Engineer: The target is a DUF559 domain-containing protein from Robiginitomaculaceae.

Target sequence: MDRQTKIKLAGKLRRTQSNAEAIFWREVRGRLLAGFKFRRQVPIDKYIADFVCESIKLIVELDGHQHADAEKADMARTDVLKSKGYHVIRFWNHEVYDNLDGVIAEVLRVLEVASNREI

Starting antibody Fv, numbered sequentially along each chain: VH: EVQLVESGGGLVQPGGSLRLSCAASGFNLGFDFIHWVRQAPGKGLEWVASIFAYRGSTYYADSVKGRFTISADTSKNTAYLQMNSLRAEDTAVYYCARPGRGPNGWRGFAYWGQGTLVTVSS VL: DIQMTQSPSSLSASVGDRVTITCRASQSISSYLAWYQQKPGKAPKLLIYSASTLQSGVPSRFSGSRSGTDFTLTISSLQPEDFATYYCQQYYSPRSTFGEGTKVEIK

Computed backbone of the complex, before any changes:
């Protein structure tokens, strides 16, 4: 991949990731999602987690990865975060754009299960 | 135990109206999708409408858009399908359904009611 | 909307036969595909979700697979209770769509 193509791809990936993260954050910030506190860009071990609900040790990750190698790295990352006691769920960026209702519904289901309460 | 119970079906003349109910138990309807799926006699399954009450989102099949309205009353844990301007082709068993739950992503429609029959005939 | 082309529309098979039913999506739906079994007078029953994941309580003779936009439901050894109609469903889009169905008759 030539340098100019890498630069264009990196810029597109950053914009897509940033926009998806902003959309999701708008839904969960300020305890808006069923009263749970979410934080973003949280350092855990050597990684920066996209969104964390610490009270139930839930991590939500938004992915825009393009390669099989990136998928491998995601699995290794997830294994490390799980070893620290976190439950990790992942959504593609396009799911946040195209099916935000589905993303939010699934996060609510996970929050219900992890908190042992009916929501 | 998750349960969905439809009611409100019956015989109606073309151009008439009916309201179907989907009474949910064992989960909070306000935090899940509810779907309506219909099946005309001897025919296949057709998705009709969906609601995600938490965000107030509704979705409709083109065949019913403008004539049907899906809604929910979370205090009664019940979803509704208001069907107006009914046509003969709307004759079907109407099911409500809910997705399965799990920690990783969407699961198809794991929970279905028993269905309620709507017959549109002169 | 995403069209689901299901085939065959019907088939006849004997107990013990391997049965294969296919669905093709008109565009990529990732693995957001479910398979349902429906018996006369009953609501559909979820068999498989995410293209290949077996729903809890479903016998292991049922399996699903994906190759691109082609999806397959397989019954490895048909049993008398498997007489039913089978449907695929894409749930990639909020505007979900079903295949036309496949009626499986036991000889």
């Amino acid at each position: 991949m030539d340098r100019q193509t890498k630069i264009k791809l990196a810029g597109k990936l950053r914009r897509t990731q940033s926009n998806a993260e902003a959309i999701f954050w708008r839904e969960v910030r300020g305890r808006l999602l069923a009263g749970f506190k979410f934080r973003r860009q949280v350092p855990i071990d050597k990684y920066i987690a996209d969104f964390v609900c610490e009270s139930i040790k839930l991590i939500v990750e938004l992915d825009g990865h393009q390669h099989a190698d990136a998928e491998k790295a995601d699995m290794a990352r997830t294994d490390v975060l799980k070893s620290k006691g976190y439950h990790v769920i992942r959504f593609w960026n396009h799911e946040v754009y195209d099916n935000l209702d589905g993303v939010i519904a699934e996060v609510l289901r996970v929050l219900e299960v992890a908190s042992n309460r009916e929501i | 135990e998750v349960q969905l119970v439809e009611s409100g079906g019956g015989l109606v003349q073309p151009g008439g109206s009916l309201r179907l109910s989907c009474a949910a138990s064992g989960f909070n309807l306000g935090f899940d999708f509810i779907h309506w799926v219909r099946q005309a006699p001897g025919k296949g399954l057709e998705w009709v409408a969906s609601i995600f009450a938490y965000r107030g989102s509704t979705y409709y099949a083109d065949s019913v858009k403008g004539r049907f309205t899906i809604s929910a009353d979370t205090s009664k844990n019940t979803a509704y399908l208001q069907m107006n301007s009914l046509r003969a082709e709307d004759t079907a068993v109407y099911y409500c359904a809910r997705p399965g739950r799990g920690p990783n992503g969407w699961r198809g429609f794991a929970y279905w009611g028993q269905g309620t029959l709507v017959t549109v005939s002169s | 909307d995403i069209q689901m082309t299901q085939s065959p529309s019907s088939l006849s098979a004997s107990v013990g036969d391997r049965v294969t039913i296919t669905c093709r999506a008109s565009q990529s739906i990732s693995s957001y595909l479910a398979w349902y079994q429906q018996k006369p007078g009953k609501a559909p029953k979820l068999l498989i979700y995410s293209a290949s994941t077996l729903q809890s309580g479903v016998p292991s003779r049922f399996s699903g697979s994906r190759s691109g936009t082609d999806f397959t439901l397989t019954i490895s050894s048909l049993q008398p209770e498997d007489f039913a109609t089978y449907y695929c469903q894409q749930y990639y889009s909020p505007r979900s769509t079903f295949g036309e169905g496949t009626k499986v008759e036991i000889k």

Analyst: Every structure and binding outcome here is a prediction from a modelled interface, not a measurement.

Engineer: With heavy-chain Tyr54 to Gln and Trp106 to Met, is predicted binding better, worse or the same?

Analyst: Worse. Tyr54 hydrogen-bonds to the backbone of target Leu32 and Ala34 and lies against Leu33, Ile104 and Leu108. Gln keeps only Leu33 and Leu108, while Met106 touches target Gly102 as Trp does. Losing the tyrosine's bonds is the likelier cause, though the mutations come together. The starting design remains our template.

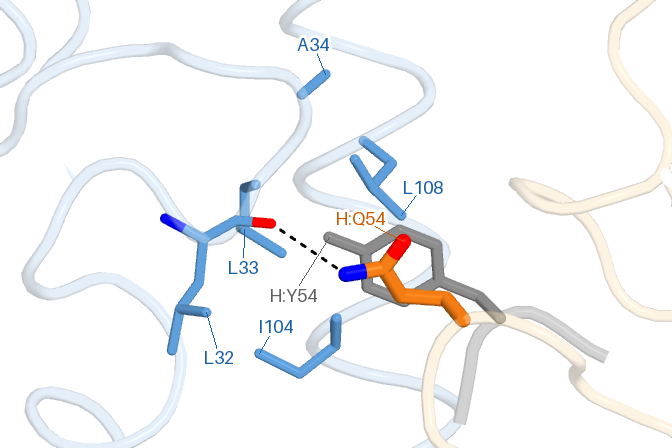
Heavy-chain Tyr54 to Gln near target Leu32, Leu33, Ala34, Ile104 and Leu108, with the old side chain gray, the new one orange and target residues blue. These views use one predicted model apiece and draw its polar contacts as dashes; only those that persist from model to model count as bonds in the text.

Engineer: Are heavy-chain Ser57 to Arg and light-chain Tyr92 to Phe favourable or unfavourable?

Analyst: Unfavourable in the prediction, so neither is kept. Arg57 replaces serine's hydrogen bond to target Asp101 with a salt bridge, and Phe92 still rests on target His94. The contacts don't explain the loss, though heavy-chain Arg55 already pairs with Asp101 and another arginine may crowd it.

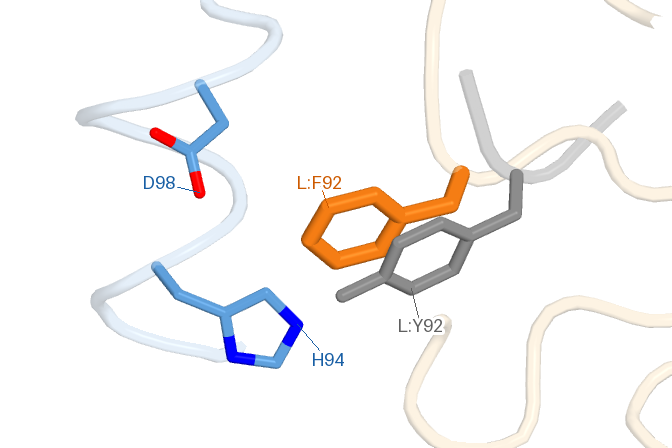
Light-chain Tyr92 to Phe near target His94 and Asp98.

Engineer: Rate heavy-chain Asp32 to Gly with light-chain Tyr92 to His: helps, hurts or neutral?

Analyst: Neutral, as modelled. Gly32 gives up a salt bridge to target Arg109, and His92 only grazes target His94, while heavy-chain Trp106 picks up target Asn99. Neither original contact seems essential, and the template stands.

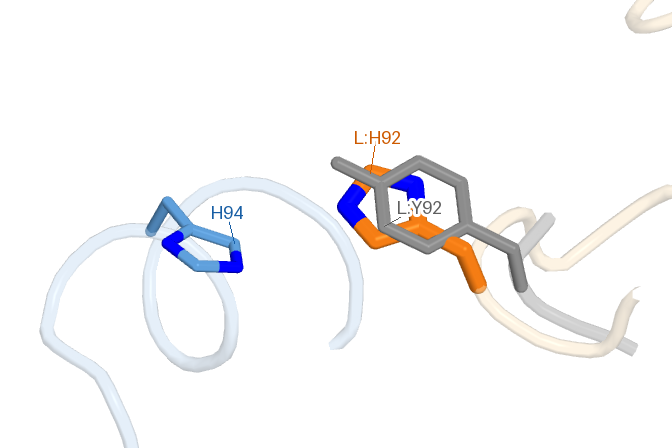
Light-chain Tyr92 to His beside target His94.

Engineer: Do heavy-chain Gly26 to Glu and Phe52 to Ser cost us anything?

Analyst: Yes, a great deal of predicted binding. Gly26 has no steady contact, but Phe52, in CDR-H2, covers Asp101, Ile104 and Ala105 on a target helix. The variant has no reliable placement on the target, so its contacts can't be read. I suspect serine is too small and polar for that surface, although Glu26 could contribute. We keep neither.

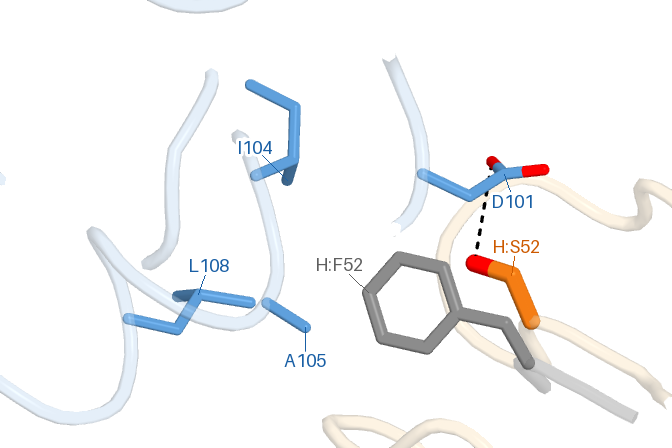
Heavy-chain Phe52 to Ser with target Asp101, Ile104, Ala105 and Leu108.

Engineer: Is heavy-chain Phe31 to Ile an upgrade or a downgrade?

Analyst: A predicted upgrade, and it becomes the template. In CDR-H1, Phe31 contacts target Leu108 and Ile119. Ile holds both and adds Glu112, although heavy-chain Tyr54 slips off target Ile104. A compact, branched hydrophobic side chain appears to fit here better than a flat ring.

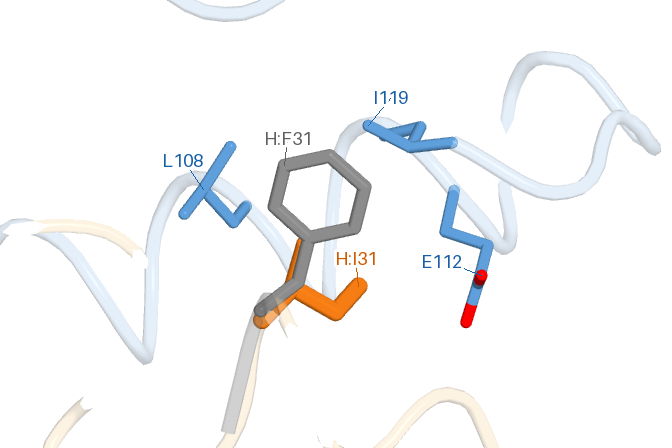
Heavy-chain Phe31 to Ile among target Leu108, Glu112 and Ile119.

Engineer: Against that template, are heavy-chain Ile31 to Tyr and Gly105 to Ser better, worse or the same?

Analyst: Worse, by prediction. Tyr31 retains target Leu108 but loses Glu112 and Ile119. Ser105 makes a backbone hydrogen bond to target Glu106, which Gly only brushes, and heavy-chain Phe52 and Tyr54 gain some packing, but that is not enough. The result fits a preference for Ile over rings at position 31, without isolating it. Ile31 and Gly105 stay.

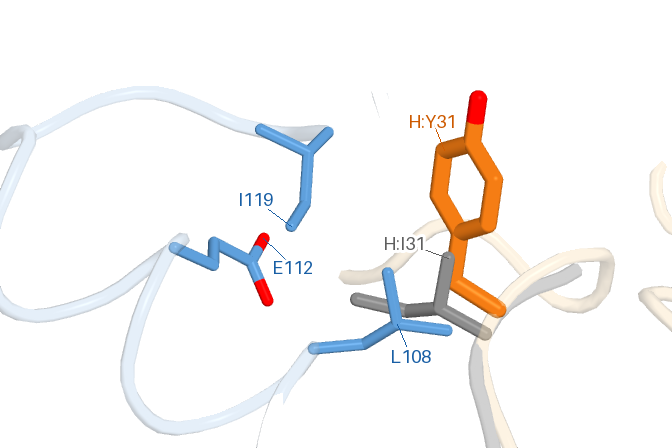
Heavy-chain Ile31 to Tyr with target Leu108, Glu112 and Ile119.

Engineer: Is light-chain Tyr92 to Asn favourable or unfavourable?

Analyst: Neither; the prediction looks neutral. In this template Tyr92 hydrogen-bonds to target Asp98, whereas Asn only skims Asp98 and Asn99. That bond seems to add little, perhaps because water serves exposed polar groups about as well. Tyr92 remains.

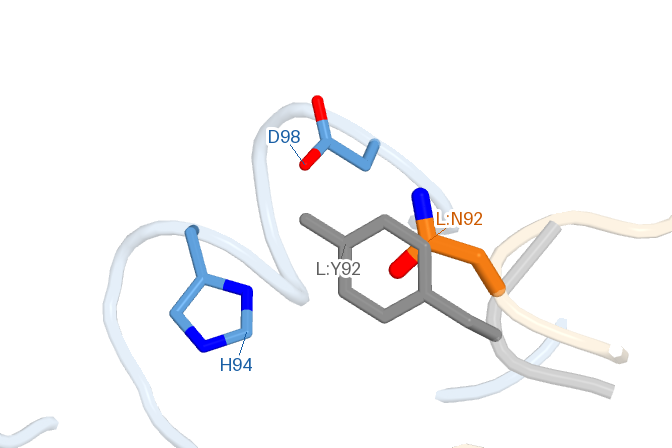
Light-chain Tyr92 to Asn near target His94 and Asp98.

Engineer: How does heavy-chain Gly102 to Arg rate: helps, hurts or neutral?

Analyst: It is predicted to be neutral. This CDR-H3 glycine hardly reaches target Glu106, and Arg makes only glancing contact with Glu106 and Ile89. A positive charge near an acid forms no salt bridge here, and the template is unchanged.

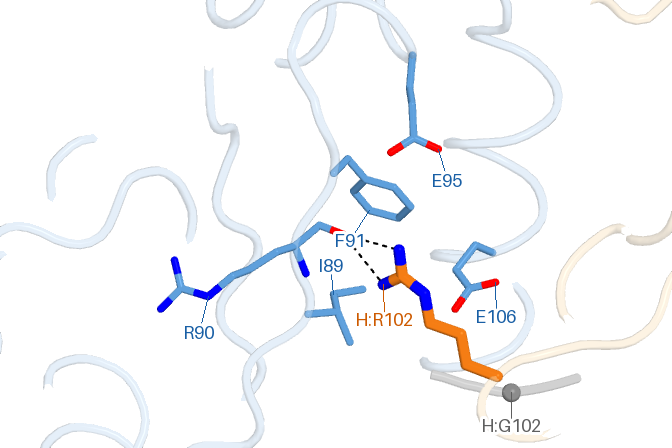
Heavy-chain Gly102 to Arg with target Ile89, Phe91 and Glu106.

Engineer: Is there a cost to heavy-chain Gly105 to Glu with light-chain Ser31 to Asn?

Analyst: No cost; predicted binding holds. Gly105 brushes target Phe91 and Glu106, and Glu brushes only Glu106, while neighbouring heavy-chain Asn104 gains target Ile89. Light-chain position 31 has no lasting contact either way. Both positions look peripheral, and neither mutation is carried forward.

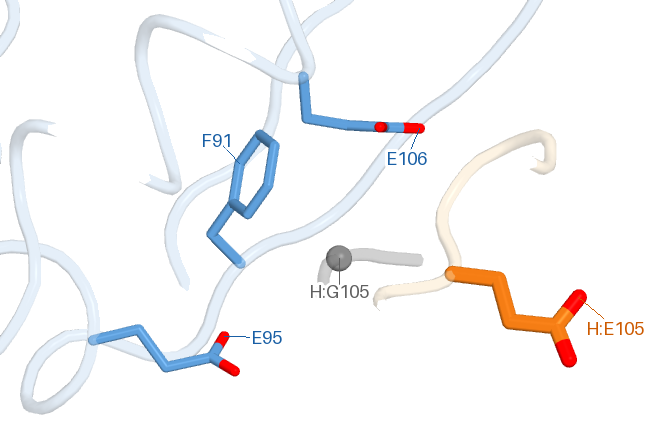
Heavy-chain Gly105 to Glu near target Phe91, Glu95 and Glu106.

Engineer: Do heavy-chain Asp32 to Glu and Tyr54 to Ile make an upgrade or a downgrade?

Analyst: A computed downgrade, so the template stays. Neither acid at position 32 holds the target in this background. Ile54 keeps target Leu108 but loses Leu33 and the hydrogen bond to Ala34's backbone, and heavy-chain Ile31 also comes off Leu108. Hydrophobicity alone probably cannot replace tyrosine's reach and hydroxyl.

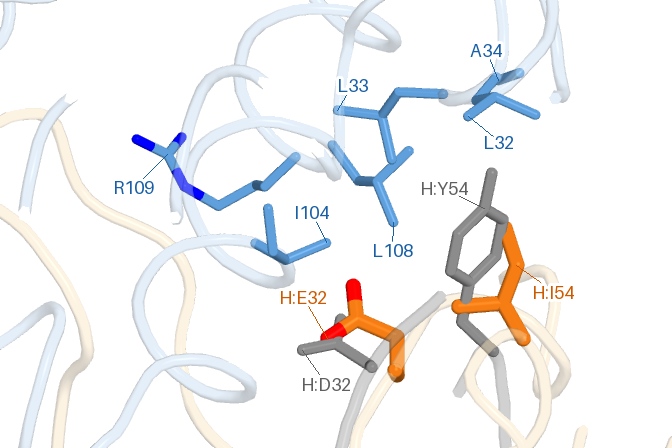
Heavy-chain Tyr54 to Ile and Asp32 to Glu with target Leu33, Ala34, Leu108 and Arg109.

Engineer: Is heavy-chain Tyr54 to Glu alone better, worse or the same?

Analyst: Far worse in the prediction, and it is dropped. Like Ile, Glu keeps only target Leu108, giving up Leu33 and the Ala34 backbone bond. It also puts a negative charge against a hydrophobic patch, which may explain the larger loss. This time the effect belongs to position 54 alone.

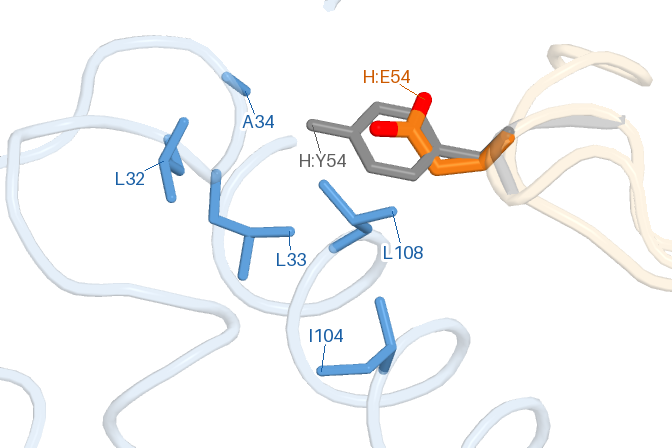
Heavy-chain Tyr54 to Glu with target Leu32, Leu33, Ala34 and Leu108.

Engineer: Would you call heavy-chain Gly102 to His favourable or unfavourable?

Analyst: Neither, as modelled. His grazes target Glu106 just as Gly does, and heavy-chain Tyr54 regains target Ile104 with no clear benefit. As with Arg, the position seems to have room but little to grip. Gly102 stays.

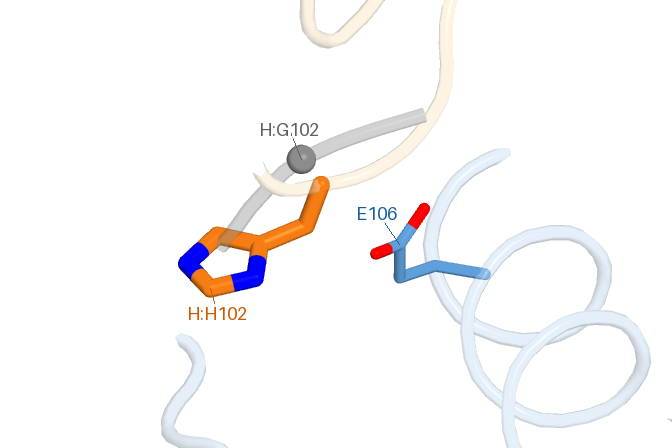
Heavy-chain Gly102 to His beside target Glu106.

Engineer: Rate heavy-chain Asp32 to Glu with Phe52 to Arg: helps, hurts or neutral?

Analyst: It hurts predicted binding badly, and we keep the template. Asp32 has no stable contact to lose, but Phe52 covers target Asp101, Ile104 and Ala105, and the variant finds no dependable binding arrangement. Arg might seem a partner for Asp101, yet it would also bring charge onto Ile104 and Ala105. Together with the Ser trial, this suggests the ring matters, though both trials include another mutation.

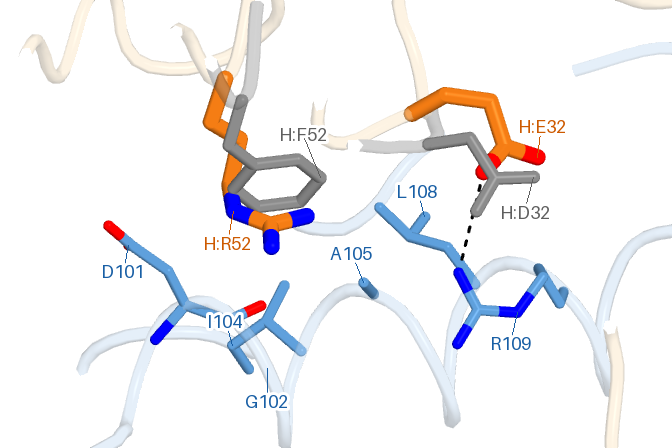
Heavy-chain Phe52 to Arg and Asp32 to Glu with target Asp101, Ile104, Ala105 and Arg109.

Engineer: Do heavy-chain Phe52 to Tyr and light-chain Pro94 to Phe cost us anything?

Analyst: Yes, predicted binding falls, so neither is kept. Tyr52 preserves phenylalanine's contacts and adds a hydrogen bond to the backbone of target Ala105. Phe94 presses against target Asn99 and Asp101, where Pro only skims Asp98 and Asn99. These added contacts don't account for a loss; burying a hydroxyl or crowding Asp101 might.

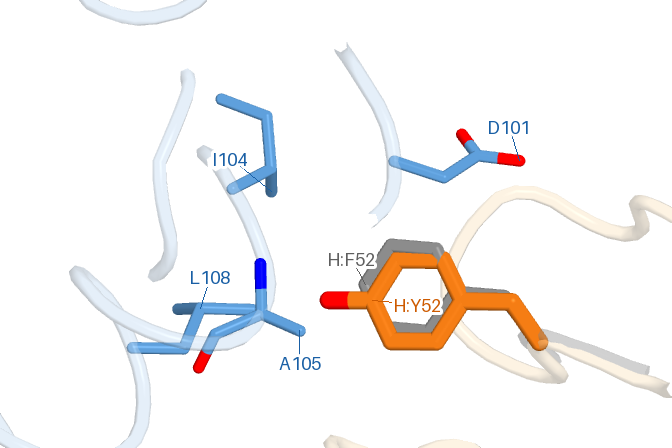
Heavy-chain Phe52 to Tyr with target Asp101, Ile104, Ala105 and Leu108.

Engineer: Are heavy-chain Phe33 to Ile and light-chain Ser30 to Arg an upgrade or a downgrade?

Analyst: An upgrade in the prediction, and both enter the template. Ile33 sits on target Asp101 and Ala105 as Phe does, and heavy-chain Phe52 now reaches target Leu108. Ser30 has no steady contact, but the longer Arg lies against target His94 and hydrogen-bonds to it, and light-chain Tyr32 gains a bond to His94 too. Closer helix packing, the new grip on His94, or both could be responsible.

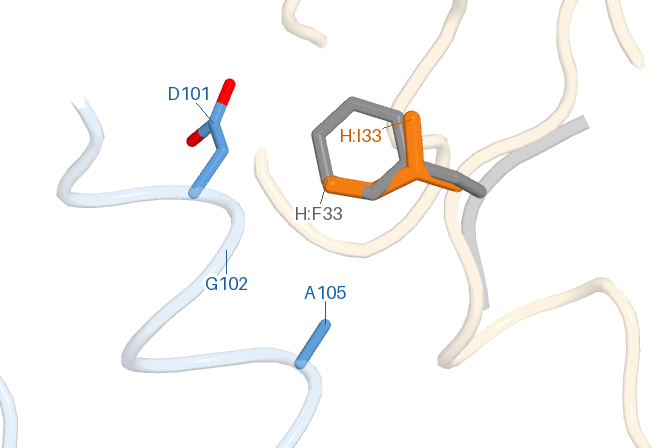
Heavy-chain Phe33 to Ile with target Asp101, Gly102 and Ala105.

Engineer: Which design is best overall?

Analyst: The one combining heavy-chain Phe31 to Ile and Phe33 to Ile with light-chain Ser30 to Arg. It is predicted to bind far better than the start, with a confidently modelled interface.

Its sequence: VH: EVQLVESGGGLVQPGGSLRLSCAASGFNLGIDIIHWVRQAPGKGLEWVASIFAYRGSTYYADSVKGRFTISADTSKNTAYLQMNSLRAEDTAVYYCARPGRGPNGWRGFAYWGQGTLVTVSS VL: DIQMTQSPSSLSASVGDRVTITCRASQSIRSYLAWYQQKPGKAPKLLIYSASTLQSGVPSRFSGSRSGTDFTLTISSLQPEDFATYYCQQYYSPRSTFGEGTKVEIK

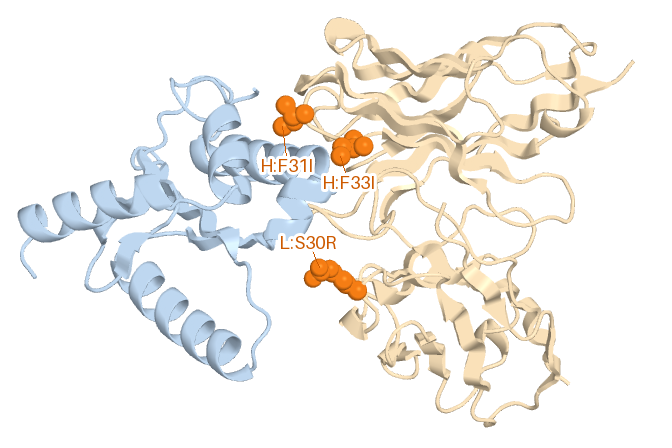
The whole final complex, with the target pale blue, the binder pale orange and side chains that differ from the start as orange spheres.

Engineer: What does this target want from a binder?

Analyst: The predictions favour hydrophobic cover along the target helix bearing Ile104, Ala105 and Leu108. On the heavy chain, that means branched Ile at 31, an uncharged ring at 52, preferably Phe, and Tyr at 54 to combine packing with hydrogen bonds to the backbone of target Leu32 and Ala34. Ile at 33 also fits.

Polar contacts surround that core. Heavy-chain Arg55, Ser57 and Tyr59 converge on target Asp101, with Arg55 also pairing with Glu27, while light-chain Arg30 and Tyr32 hold target His94. Most of these are not tested individually. Heavy-chain 32, 102 and 105 and light-chain 31 and 92 appear more tolerant, but show no predicted gain.

The predictions argue against replacing heavy-chain Tyr54, above all with an acid, and against a small polar or charged residue at 52. More tentatively, they disfavour rings at heavy-chain 31 and extra bulk around target Asp101, even when it brings another contact.